# Reading a methionine-centred binding site

An exposed methionine sits in a loop of this target, offering a greasy, flexible surface that a binder can cover. Around it lie a phenylalanine, several glutamines and a scatter of charged side chains. The target is a YHS domain-containing (seleno)protein from Sedimentitalea, and the binder is a small protein of 76 residues. Every structure here is modelled, and every effect on binding is a computed prediction, not a measurement.

Target sequence: MMKMTPFPHLQLSWLATLCIGLIGAMSMAHADAPVFSADHGKAVDGYDVVTYFNSDTPLPGDPMHAVIWKGAVWQFVSRQNREQFEANPRAYAPQYGGYCAFGVSQGMVLETDPMLYRIEGGKLYLIHNKAVWSQWVEDMAGYIAEADTRWPTVLRDD

Starting binder sequence: RRRGREPVDLSKPSALRKFERAMRALEKLAASGKAEPSSVRFFVLLAENAESEEELDELRAWVRRRFFPDEPDSDD

Modelled complex:
């Protein structure tokens, strides 16, 4: 089973390229992406996902009110919000692991902006940036339907 | 976390070259008919708002892997 291929002088450049690609918004495209987007371990950039549903605007959570769920840290503004999440995490967790819904509709895994969101049918959807948002709102239902066909398969690098 | 980040500075020659390489791949994609026009528009928005030279190269590479997997990489 040993690969007896010589290491040509170009092998180092390919390894460097692969390493460089691990940090960018698209670095996850070379390996399976985790089920939840958790930059620096925090889901939704540390925003309290319950506040998307019970407040006028989403709010940053407090590390003193946190839980670990599905490989990510979830932070909340209060003990009450943390307890609501713990009782039914899927009622509040964003669709598509918190990755960009429009990106998933296109087969691409992208980080999101916690302030760029929509609740449709009681489900939380997040978007990458304002430029993508402008396109997203033109046909949200169509893009959601397409994203549903690609999730979670889009997480695979192949 | 993404708030406050700026798009790549295209006055830098290396950044402009990488942007132009990405845009050539997207023009080829548009002409090929392999992607819906709305998909090409999305990829163009990603290129125009890329926050680093690495993101431009990664976008180009992703597009090529997805839509032109059997073609050798040429910088045309």
């Amino acid at each position: 089973m040993m690969k007896m291929t010589p290491f040509p002088h170009l092998q180092l450049s390919w390894l460097a390229t692969l390493c460089i690609g691990l940090i960018g918004a698209m670095s996850m495209a070379h390996a399976d992406a985790p089920v939840f987007s958790a930059d620096h371990g925090k889901a939704v950039d540390g925003y309290d996902v319950v506040t998307y549903f019970n407040s006028d605007t989403p709010l940053p959570g407090d590390p003193m009110h946190a839980v670990i769920w599905k490989g990510a840290v979830w932070q909340f503004v209060s003990r009450q919000n943390r307890e609501q999440f713990e009782a039914n995490p899927r009622a509040y967790a964003p669709q598509y692991g918190g990755y960009c819904a429009f990106g998933v509709s296109q087969g691409m895994v992208l980080e999101t902006d916690p302030m760029l969101y929509r609740i449709e049918g009681g489900k939380l959807y997040l978007i990458h940036n304002k430029a993508v948002w402008s396109q997203w709102v033109e046909d949200m239902a169509g893009y959601i339907a397409e994203a549903d066909t690609r999730w979670p398969t889009v997480l695979r690098d192949d | 976390r993404r708030r406050g980040r700026e798009p790549v500075d295209l006055s830098k020659p290396s950044a402009l070259r990488k942007f132009e390489r990405a845009m050539r791949a997207l023009e080829k994609l548009a002409a090929s008919g392999k992607a819906e026009p709305s998909s090409v528009r999305f990829f163009v928005l990603l290129a125009e708002n890329a926050e680093s030279e690495e993101e431009l190269d990664e976008l180009r590479a992703w597009v090529r892997r997805r839509f032109f997997p059997d073609e050798p990489d040429s910088d045309d």

The methionine is the target's M108. In the starting design, F42, F43 and L46 on the binder's helix 2 all touch it, as does W62 on helix 3. Each trial below alters the incumbent, the best design so far, and a variant replaces it only if it is predicted to be better. Try to guess each outcome before reading on.

## The aromatic contact, the tail and the rim of helix 2

What happens if binder residue F42 becomes leucine (F to L at position 42) while E58 becomes phenylalanine (E to F at position 58)? F42 lies against the target's F102, G103, Q106, M108, L110 and V132; E58, on helix 3, has no steady partner.

The pair is predicted to be very harmful, and the incumbent stays. The model cannot place this variant reliably, so its new contacts are unknown. Leucine is smaller than phenylalanine and not aromatic, which may matter at such a crowded spot, but the two substitutions cannot be separated here.

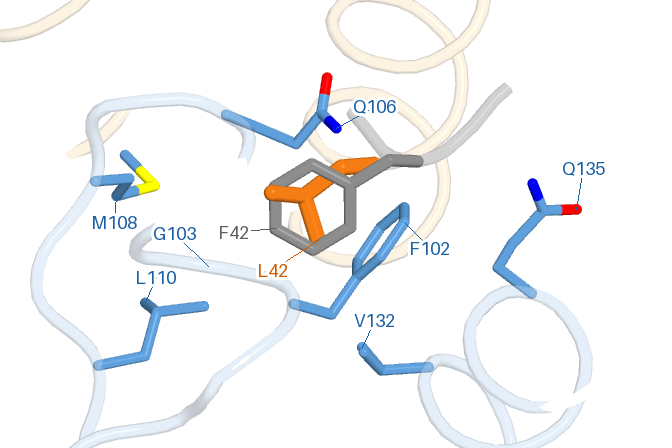
F to L at position 42, with the old side chain gray, the new one orange and target residues F102, G103, Q106, M108, L110, V132 and Q135 blue. Dashes in these pictures mark polar contacts in a single prediction; the description keeps to bonds found in a majority of the models.

Does the edge of the interface matter? This trial combines R to D at position 2, in the binder's N-terminal loop, with L to F at position 59 on helix 3. R2 only brushes the target's E111, and L59 only brushes M108.

Together they are expected to reduce affinity greatly, so the incumbent is kept. Again the modelled pose is unreliable. One possible factor is charge: aspartate puts a negative group near the target's negative E111, where arginine was positive.

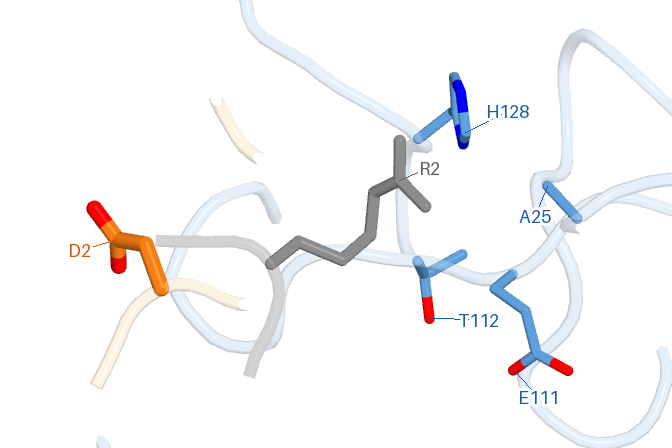
R to D at position 2, laid onto the earlier design's pose, near target residues A25, E111, T112 and H128.

Can a salt bridge be given up? R41 on helix 2 lies against the target's Q135 and pairs with E138. The trial is a single substitution, R to S at position 41.

It is predicted to be harmless, leaving affinity about level, and the incumbent remains. S41 has no steady contact, the pose shifts, and the hydrogen bonds from S38 and S39 to the target's Q135 and Q106 disappear. Serine is short and uncharged, so losing the salt bridge is no surprise; why the loss costs so little, the contacts don't say.

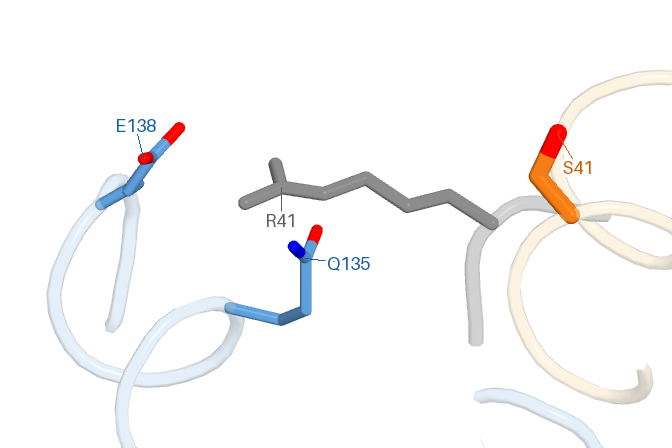
R to S at position 41, with target residues Q135 and E138.

## Position 45 and the outlying surfaces

What if three places change mildly at once: L to I at position 45, E to Q at position 58 and F to Y at position 67? L45, on helix 2, lies against the target's A131. E58 and F67, both on helix 3, have no steady partners.

This set is predicted to bind more tightly, and it becomes the incumbent. I45 keeps A131, Q58 just grazes A25, and Y67 still touches nothing steadily. Elsewhere, the binder's R3 now rests against T112. Such small changes don't show which substitution helps.

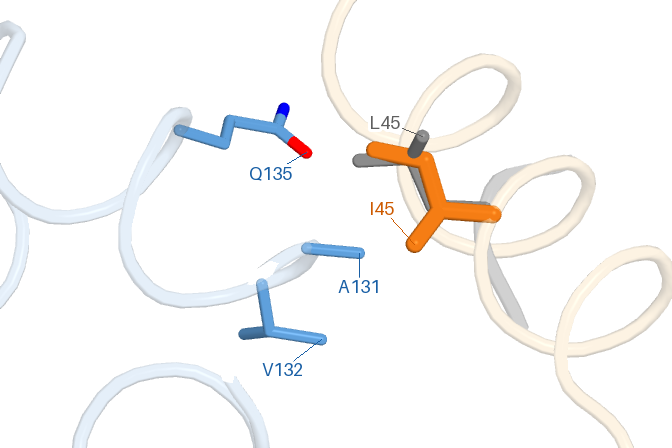
L to I at position 45, with target residues A131, V132 and Q135.

Can residues that never meet the target still count? Here E20 on helix 1 becomes arginine (E to R at position 20) and V44 on helix 2 becomes threonine (V to T at position 44). Neither has a steady target contact.

The pair is expected to enhance affinity, and it is carried forward. Neither new side chain touches the target, yet F42 gains a backbone hydrogen bond to Q135, L46 reaches V132 and N49 reaches A131. In exchange, F42 leaves M108 and R3 loses a hydrogen bond to the backbone of T112. Any benefit is presumably indirect, and its source is unclear.

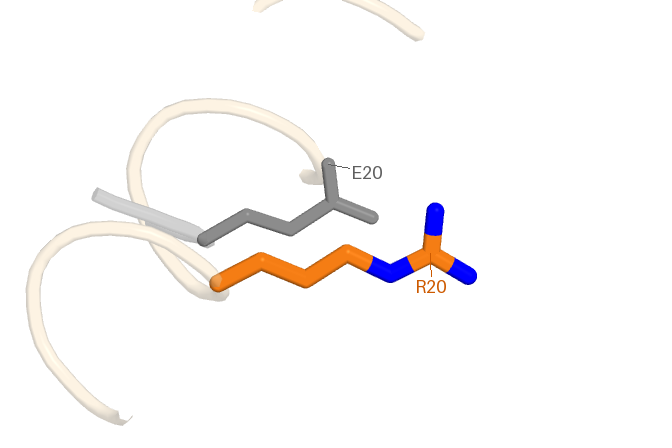
E to R at position 20, where no target residue is close enough to be drawn.

## The face of helix 2 toward Q135

How much change can this face absorb? The trial joins S to P at position 38, R to K at position 41 and N to M at position 49. S38 makes a backbone hydrogen bond to the target's Q135, R41 touches Q135 and pairs with E138, and N49 sits on A131.

The trio is predicted to diminish binding severely, so the incumbent holds. No trustworthy pose emerges. Proline lacks the backbone N-H that other residues carry, which makes S38P a plausible suspect, though not an isolated one.

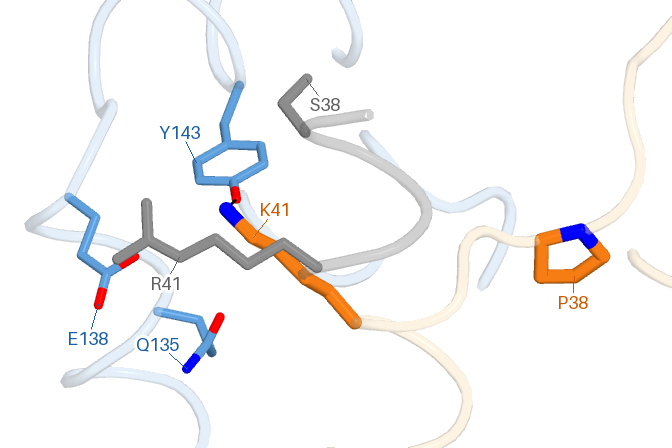
R to K at position 41 and S to P at position 38, with target residues Q135, E138 and Y143.

Are greasy side chains interchangeable? Three are introduced: R to L at position 2, I to M at position 45 and L to I at position 46. R2 grazes the target's D113, I45 covers A131 and V132, and L46 covers M108, L110 and V132.

This variant is predicted to bind much more weakly, and the incumbent stays. In a shifted pose, L2 touches nothing steadily, M45 meets V132 and Q135, and I46 only skims L110, H128 and V132. F42 regains M108, and R5 and E55 form hydrogen bonds with H128, but S38, S39 and R41 lose their hold on Q135 and Q106. Similar greasiness evidently doesn't guarantee a similar fit, although blame can't be assigned to one residue.

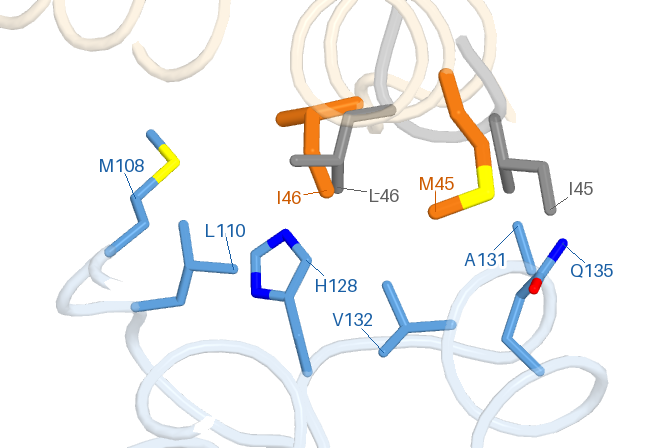
I to M at position 45 and L to I at position 46, with target residues M108, L110, H128, A131, V132 and Q135.

## Helix 3 against the methionine loop

Does M108 need a large aromatic partner from helix 3? W62 lies against the target's G107 and M108, and the trial is W to T at position 62 alone.

The substitution is predicted to boost binding, making this the new incumbent. T62 still touches M108 but not G107. F43 reaches Q106, while E51 and E55 form hydrogen bonds with N129 and H128; F42 gives up G103. A smaller side chain may leave room for these neighbours to settle.

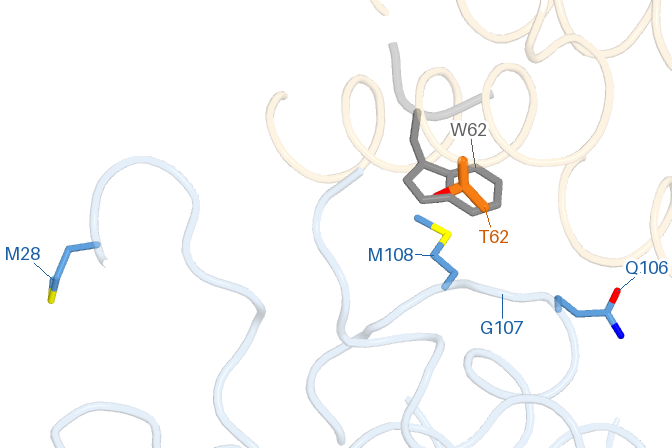
W to T at position 62, with target residues M28, Q106, G107 and M108.

Would new aromatic rings make up for losing one? F to L at position 42 comes with N to Y at position 49 and R to Y at position 66. F42 now touches the target's F102, Q106 and V132 and has its backbone bond to Q135; N49 sits on A131. R66, on helix 3, contacts Q106 and hydrogen-bonds to its backbone, despite lying near the like-charged R150.

The combination is expected to reduce affinity sharply, and it is not adopted. Its pose can't be trusted. Tyrosine lacks arginine's positive charge and leucine lacks an aromatic ring, but the three effects remain tangled.

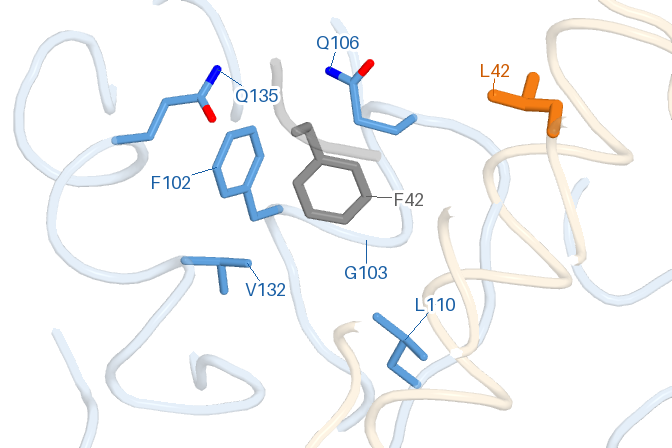
F to L at position 42, laid onto the earlier design's pose, with target residues F102, G103, Q106, L110, V132 and Q135.

What if three contacts are all trimmed? The substitutions are R to V at position 1, F to I at position 42 and L to A at position 59. R1 rests on the target's H40, F42 has the contacts just described, and L59 lies on M108.

A large loss of binding is predicted, so the incumbent is unchanged. The variant has no dependable pose. All three new side chains are smaller, so lost contact area is a reasonable guess, without showing which loss matters most.

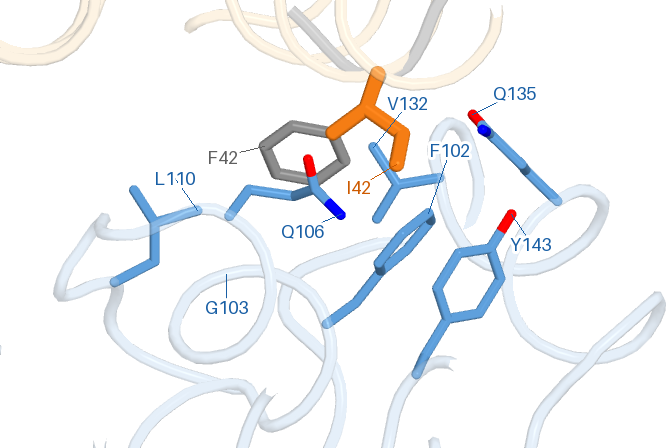
F to I at position 42, laid onto the earlier design's pose, with target residues F102, G103, Q106, L110, V132, Q135 and Y143.

Could helix 3 take more aromatic character? T to F at position 62 joins R to H at position 65 and R to Y at position 66. T62 touches the target's M108, R65 lies against D158, and R66 holds Q106 near R150.

The set is predicted to be very harmful, and the incumbent survives. F62 covers G107 and M108, and Y66 touches G107 and hydrogen-bonds to R150, but H65 has no steady contact. The pose shifts: F42 regains G103, while E51 and E55 lose their hydrogen bonds and Q58 leaves M108. The added bulk may displace these polar partners, though three changes share the result.

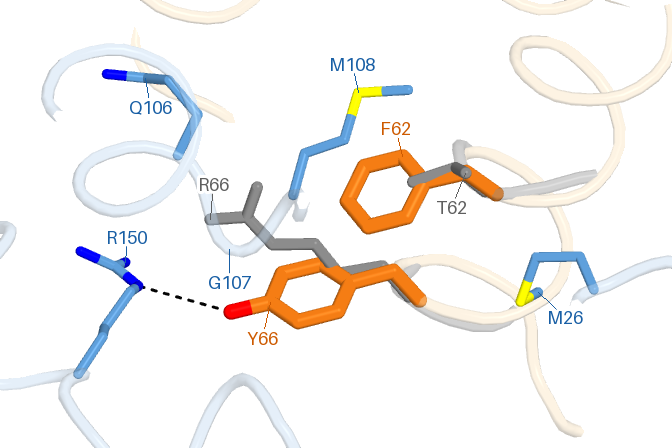
R to Y at position 66 and T to F at position 62, with the old binder laid onto the new pose and target residues M26, Q106, G107, M108 and R150.

And if tryptophan returns? T to W at position 62 is paired with R to K at position 41. T62 touches the target's M108; R41 lies on Q135 and pairs with E138.

The double variant is predicted to bind more weakly, so the incumbent stays. K41 preserves both of its contacts, and W62 gains M28 and G107. F42 also picks up G103 and L110. Yet the hydrogen bonds from E51 and E55 vanish, as does Q58's contact with M108. As with phenylalanine, a bulky ring at position 62 may crowd out polar contacts.

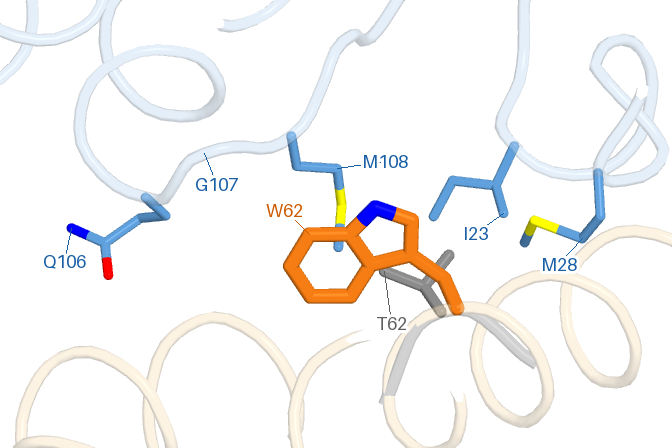
T to W at position 62, with the old binder laid onto the new pose and target residues I23, M28, Q106, G107 and M108.

## Helix 2 and the turn into helix 3

Is a greasy side chain required beside A131? The trial makes R to K at position 41 and I to T at position 45. R41 has its contacts with the target's Q135 and E138; I45 covers A131 and V132.

Affinity is expected to hold about steady, and the incumbent is retained. K41 keeps Q135 but not the salt bridge, while T45 keeps both partners. Threonine is close to isoleucine in size, which may explain why the more polar residue is tolerated.

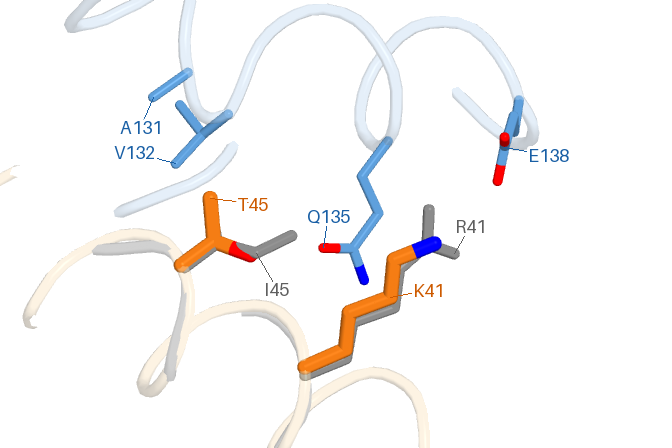
I to T at position 45 and R to K at position 41, with target residues A131, V132, Q135 and E138.

What follows if three contact residues take close relatives: F to L at position 43, L to M at position 46 and E to Q at position 55? F43 lies on the target's Q106, L46 on M108, L110 and V132, and E55 hydrogen-bonds to H128.

The trio is predicted to be severely harmful, and the incumbent is kept. No reliable pose is found. The changes remove an aromatic ring, reshape a greasy side chain and erase a negative charge; any of these could contribute.

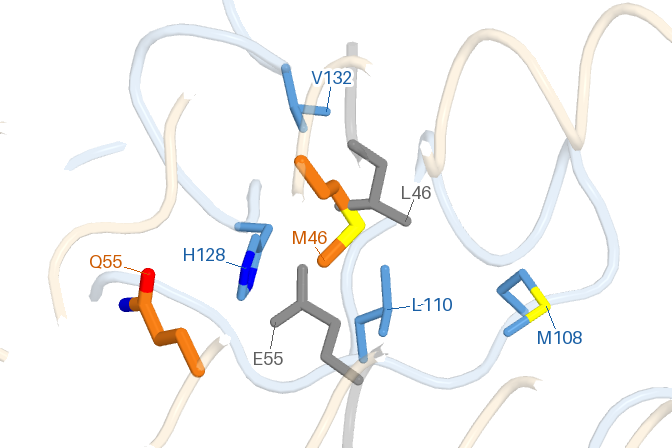
L to M at position 46 and E to Q at position 55, with target residues M108, L110, H128 and V132.

Is the hydrogen bond at position 58 essential? Q58, on helix 3, touches the target's M108 and hydrogen-bonds to the backbone of V109. Only Q to D at position 58 is tested.

It is predicted to be harmless, with no clear change, so the incumbent remains. D58 merely grazes M108, and the bond to V109 is absent. Aspartate is shorter than glutamine, which fits the weaker contact; the model seems to give that contact little weight.

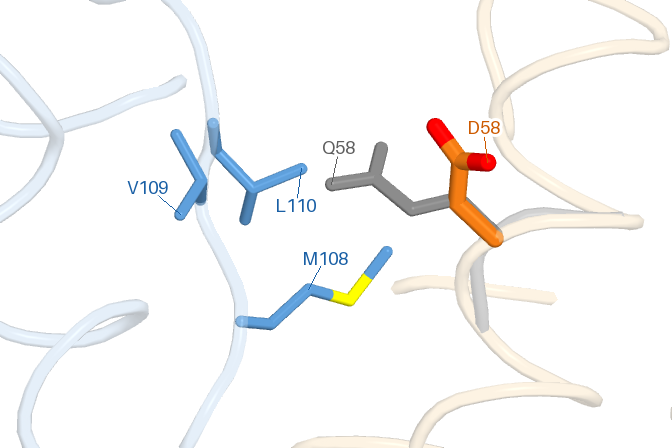
Q to D at position 58, with target residues M108, V109 and L110.

## The polar contacts around Q106 and the aromatic anchor

Can the contacts near Q106 be rebuilt? S to F at position 39 accompanies L to V at position 46 and R to K at position 66. S39 hydrogen-bonds to the target's Q106, L46 covers M108, L110 and V132, and R66 holds Q106 by its backbone.

Binding is predicted to diminish greatly, and the incumbent stands. The model offers no firm pose. Phenylalanine's side chain cannot form serine's ordinary hydrogen bond, a likely but unisolated problem.

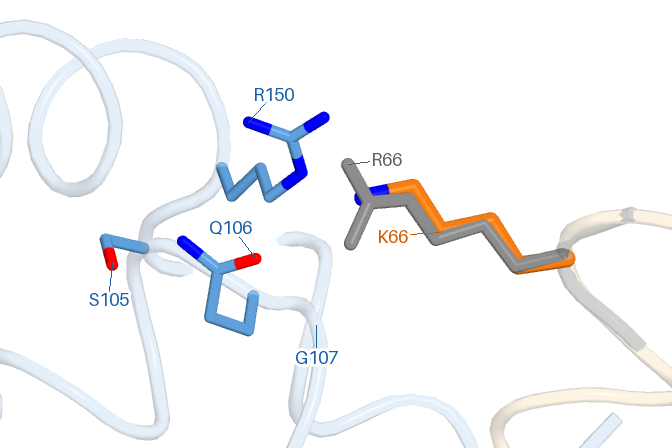
R to K at position 66, laid onto the earlier design's pose, with target residues S105, Q106, G107 and R150.

What if the start of helix 2 gains bulk? The trial combines R to M at position 1, S to W at position 38 and S to H at position 39. R1 rests on the target's H40, S38 has its backbone bond to Q135, and S39 bonds to Q106.

This is expected to reduce affinity by a wide margin, leaving the incumbent in place. Its placement is too uncertain to interpret. Tryptophan and histidine are much larger than serine, so crowding is possible, but the cause is unresolved.

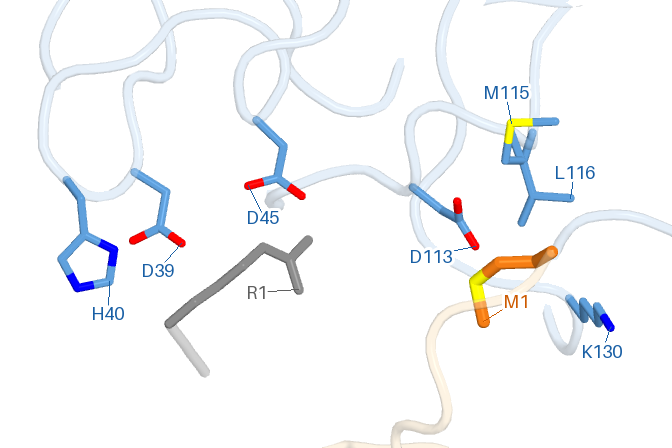
R to M at position 1, laid onto the earlier design's pose, with target residues D39, H40, D45, D113, M115, L116 and K130.

What does F to L at position 42 do by itself? In the incumbent, F42 touches the target's F102, Q106 and V132, with a backbone hydrogen bond to Q135.

Alone, it is predicted to be very harmful, and the incumbent is retained. L42 still meets F102 and Q106 and adds M108 and L110, but loses V132 and the bond to Q135. S38 and S39 now bond to Q106 and R41 to Q135, while R41's salt bridge with E138 is lost. Leucine remains greasy, so the missing aromatic ring and its bulk are the likeliest reasons.

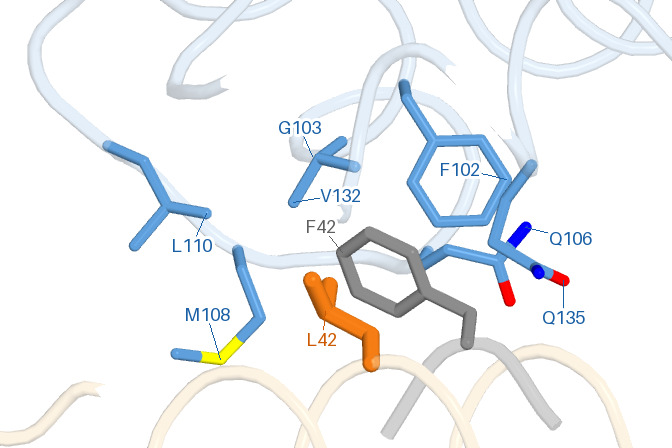
F to L at position 42, with target residues F102, G103, Q106, M108, L110, V132 and Q135.

Do positions 41 and 44 need their present residues? The trial pairs R to K at position 41 with T to V at position 44. R41 touches the target's Q135 and pairs with E138; T44 has no steady contact.

The change is predicted to be neutral, so the incumbent is not replaced. K41 keeps Q135 without the salt bridge, and V44 touches nothing steadily. Lysine keeps the positive charge, which may be enough here.

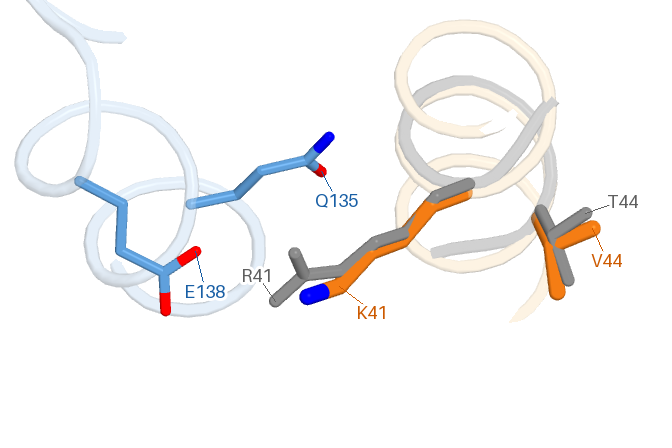
R to K at position 41 and T to V at position 44, with target residues Q135 and E138.

## The whole interface

The best design overall is the incumbent set by W to T at position 62. It also carries the substitutions at positions 20, 44, 45, 58 and 67, and is predicted to bind far more tightly than the start.

Final binder sequence: RRRGREPVDLSKPSALRKFRRAMRALEKLAASGKAEPSSVRFFTILAENAESEEELDQLRATVRRRYFPDEPDSDD

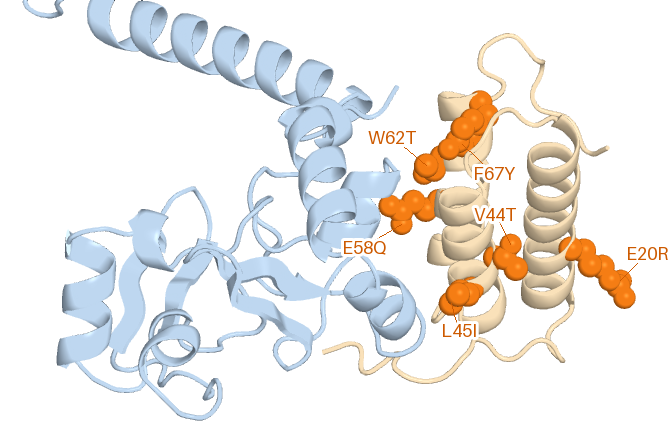
The whole final complex, with the target pale blue, the binder pale orange and the side chains that differ from the start shown as orange spheres.

## What this target wants from a binder

The predictions favor a binder whose helix 2 supplies the greasy core. Position 42 gives the clearest lesson: keep phenylalanine against the target's F102, Q106 and V132, because leucine alone is predicted to be very costly. Leucine at position 46 looks valuable beside M108, L110 and V132, though its replacements were only tested in company. Position 45 needs a modest side chain near A131, and isoleucine or threonine appears to serve.

On helix 3, position 62 favors a small residue. Threonine is predicted to improve on tryptophan, and variants with a large ring there fare worse, although those came with other changes. Around this core, S38, S39 and R66 reach Q135 and Q106, while E51 and E55 reach N129 and H128. Keeping these polar residues is prudent, but none has been tested alone.

Positions 41 and 58 look forgiving: serine or lysine can stand in at 41, and aspartate at 58, with little predicted cost. What to avoid, then, is shrinking F42, adding bulk at position 62, or changing several contact residues at once. A contact seen in a model is not proof of its importance, and a substitution far from the target may still matter.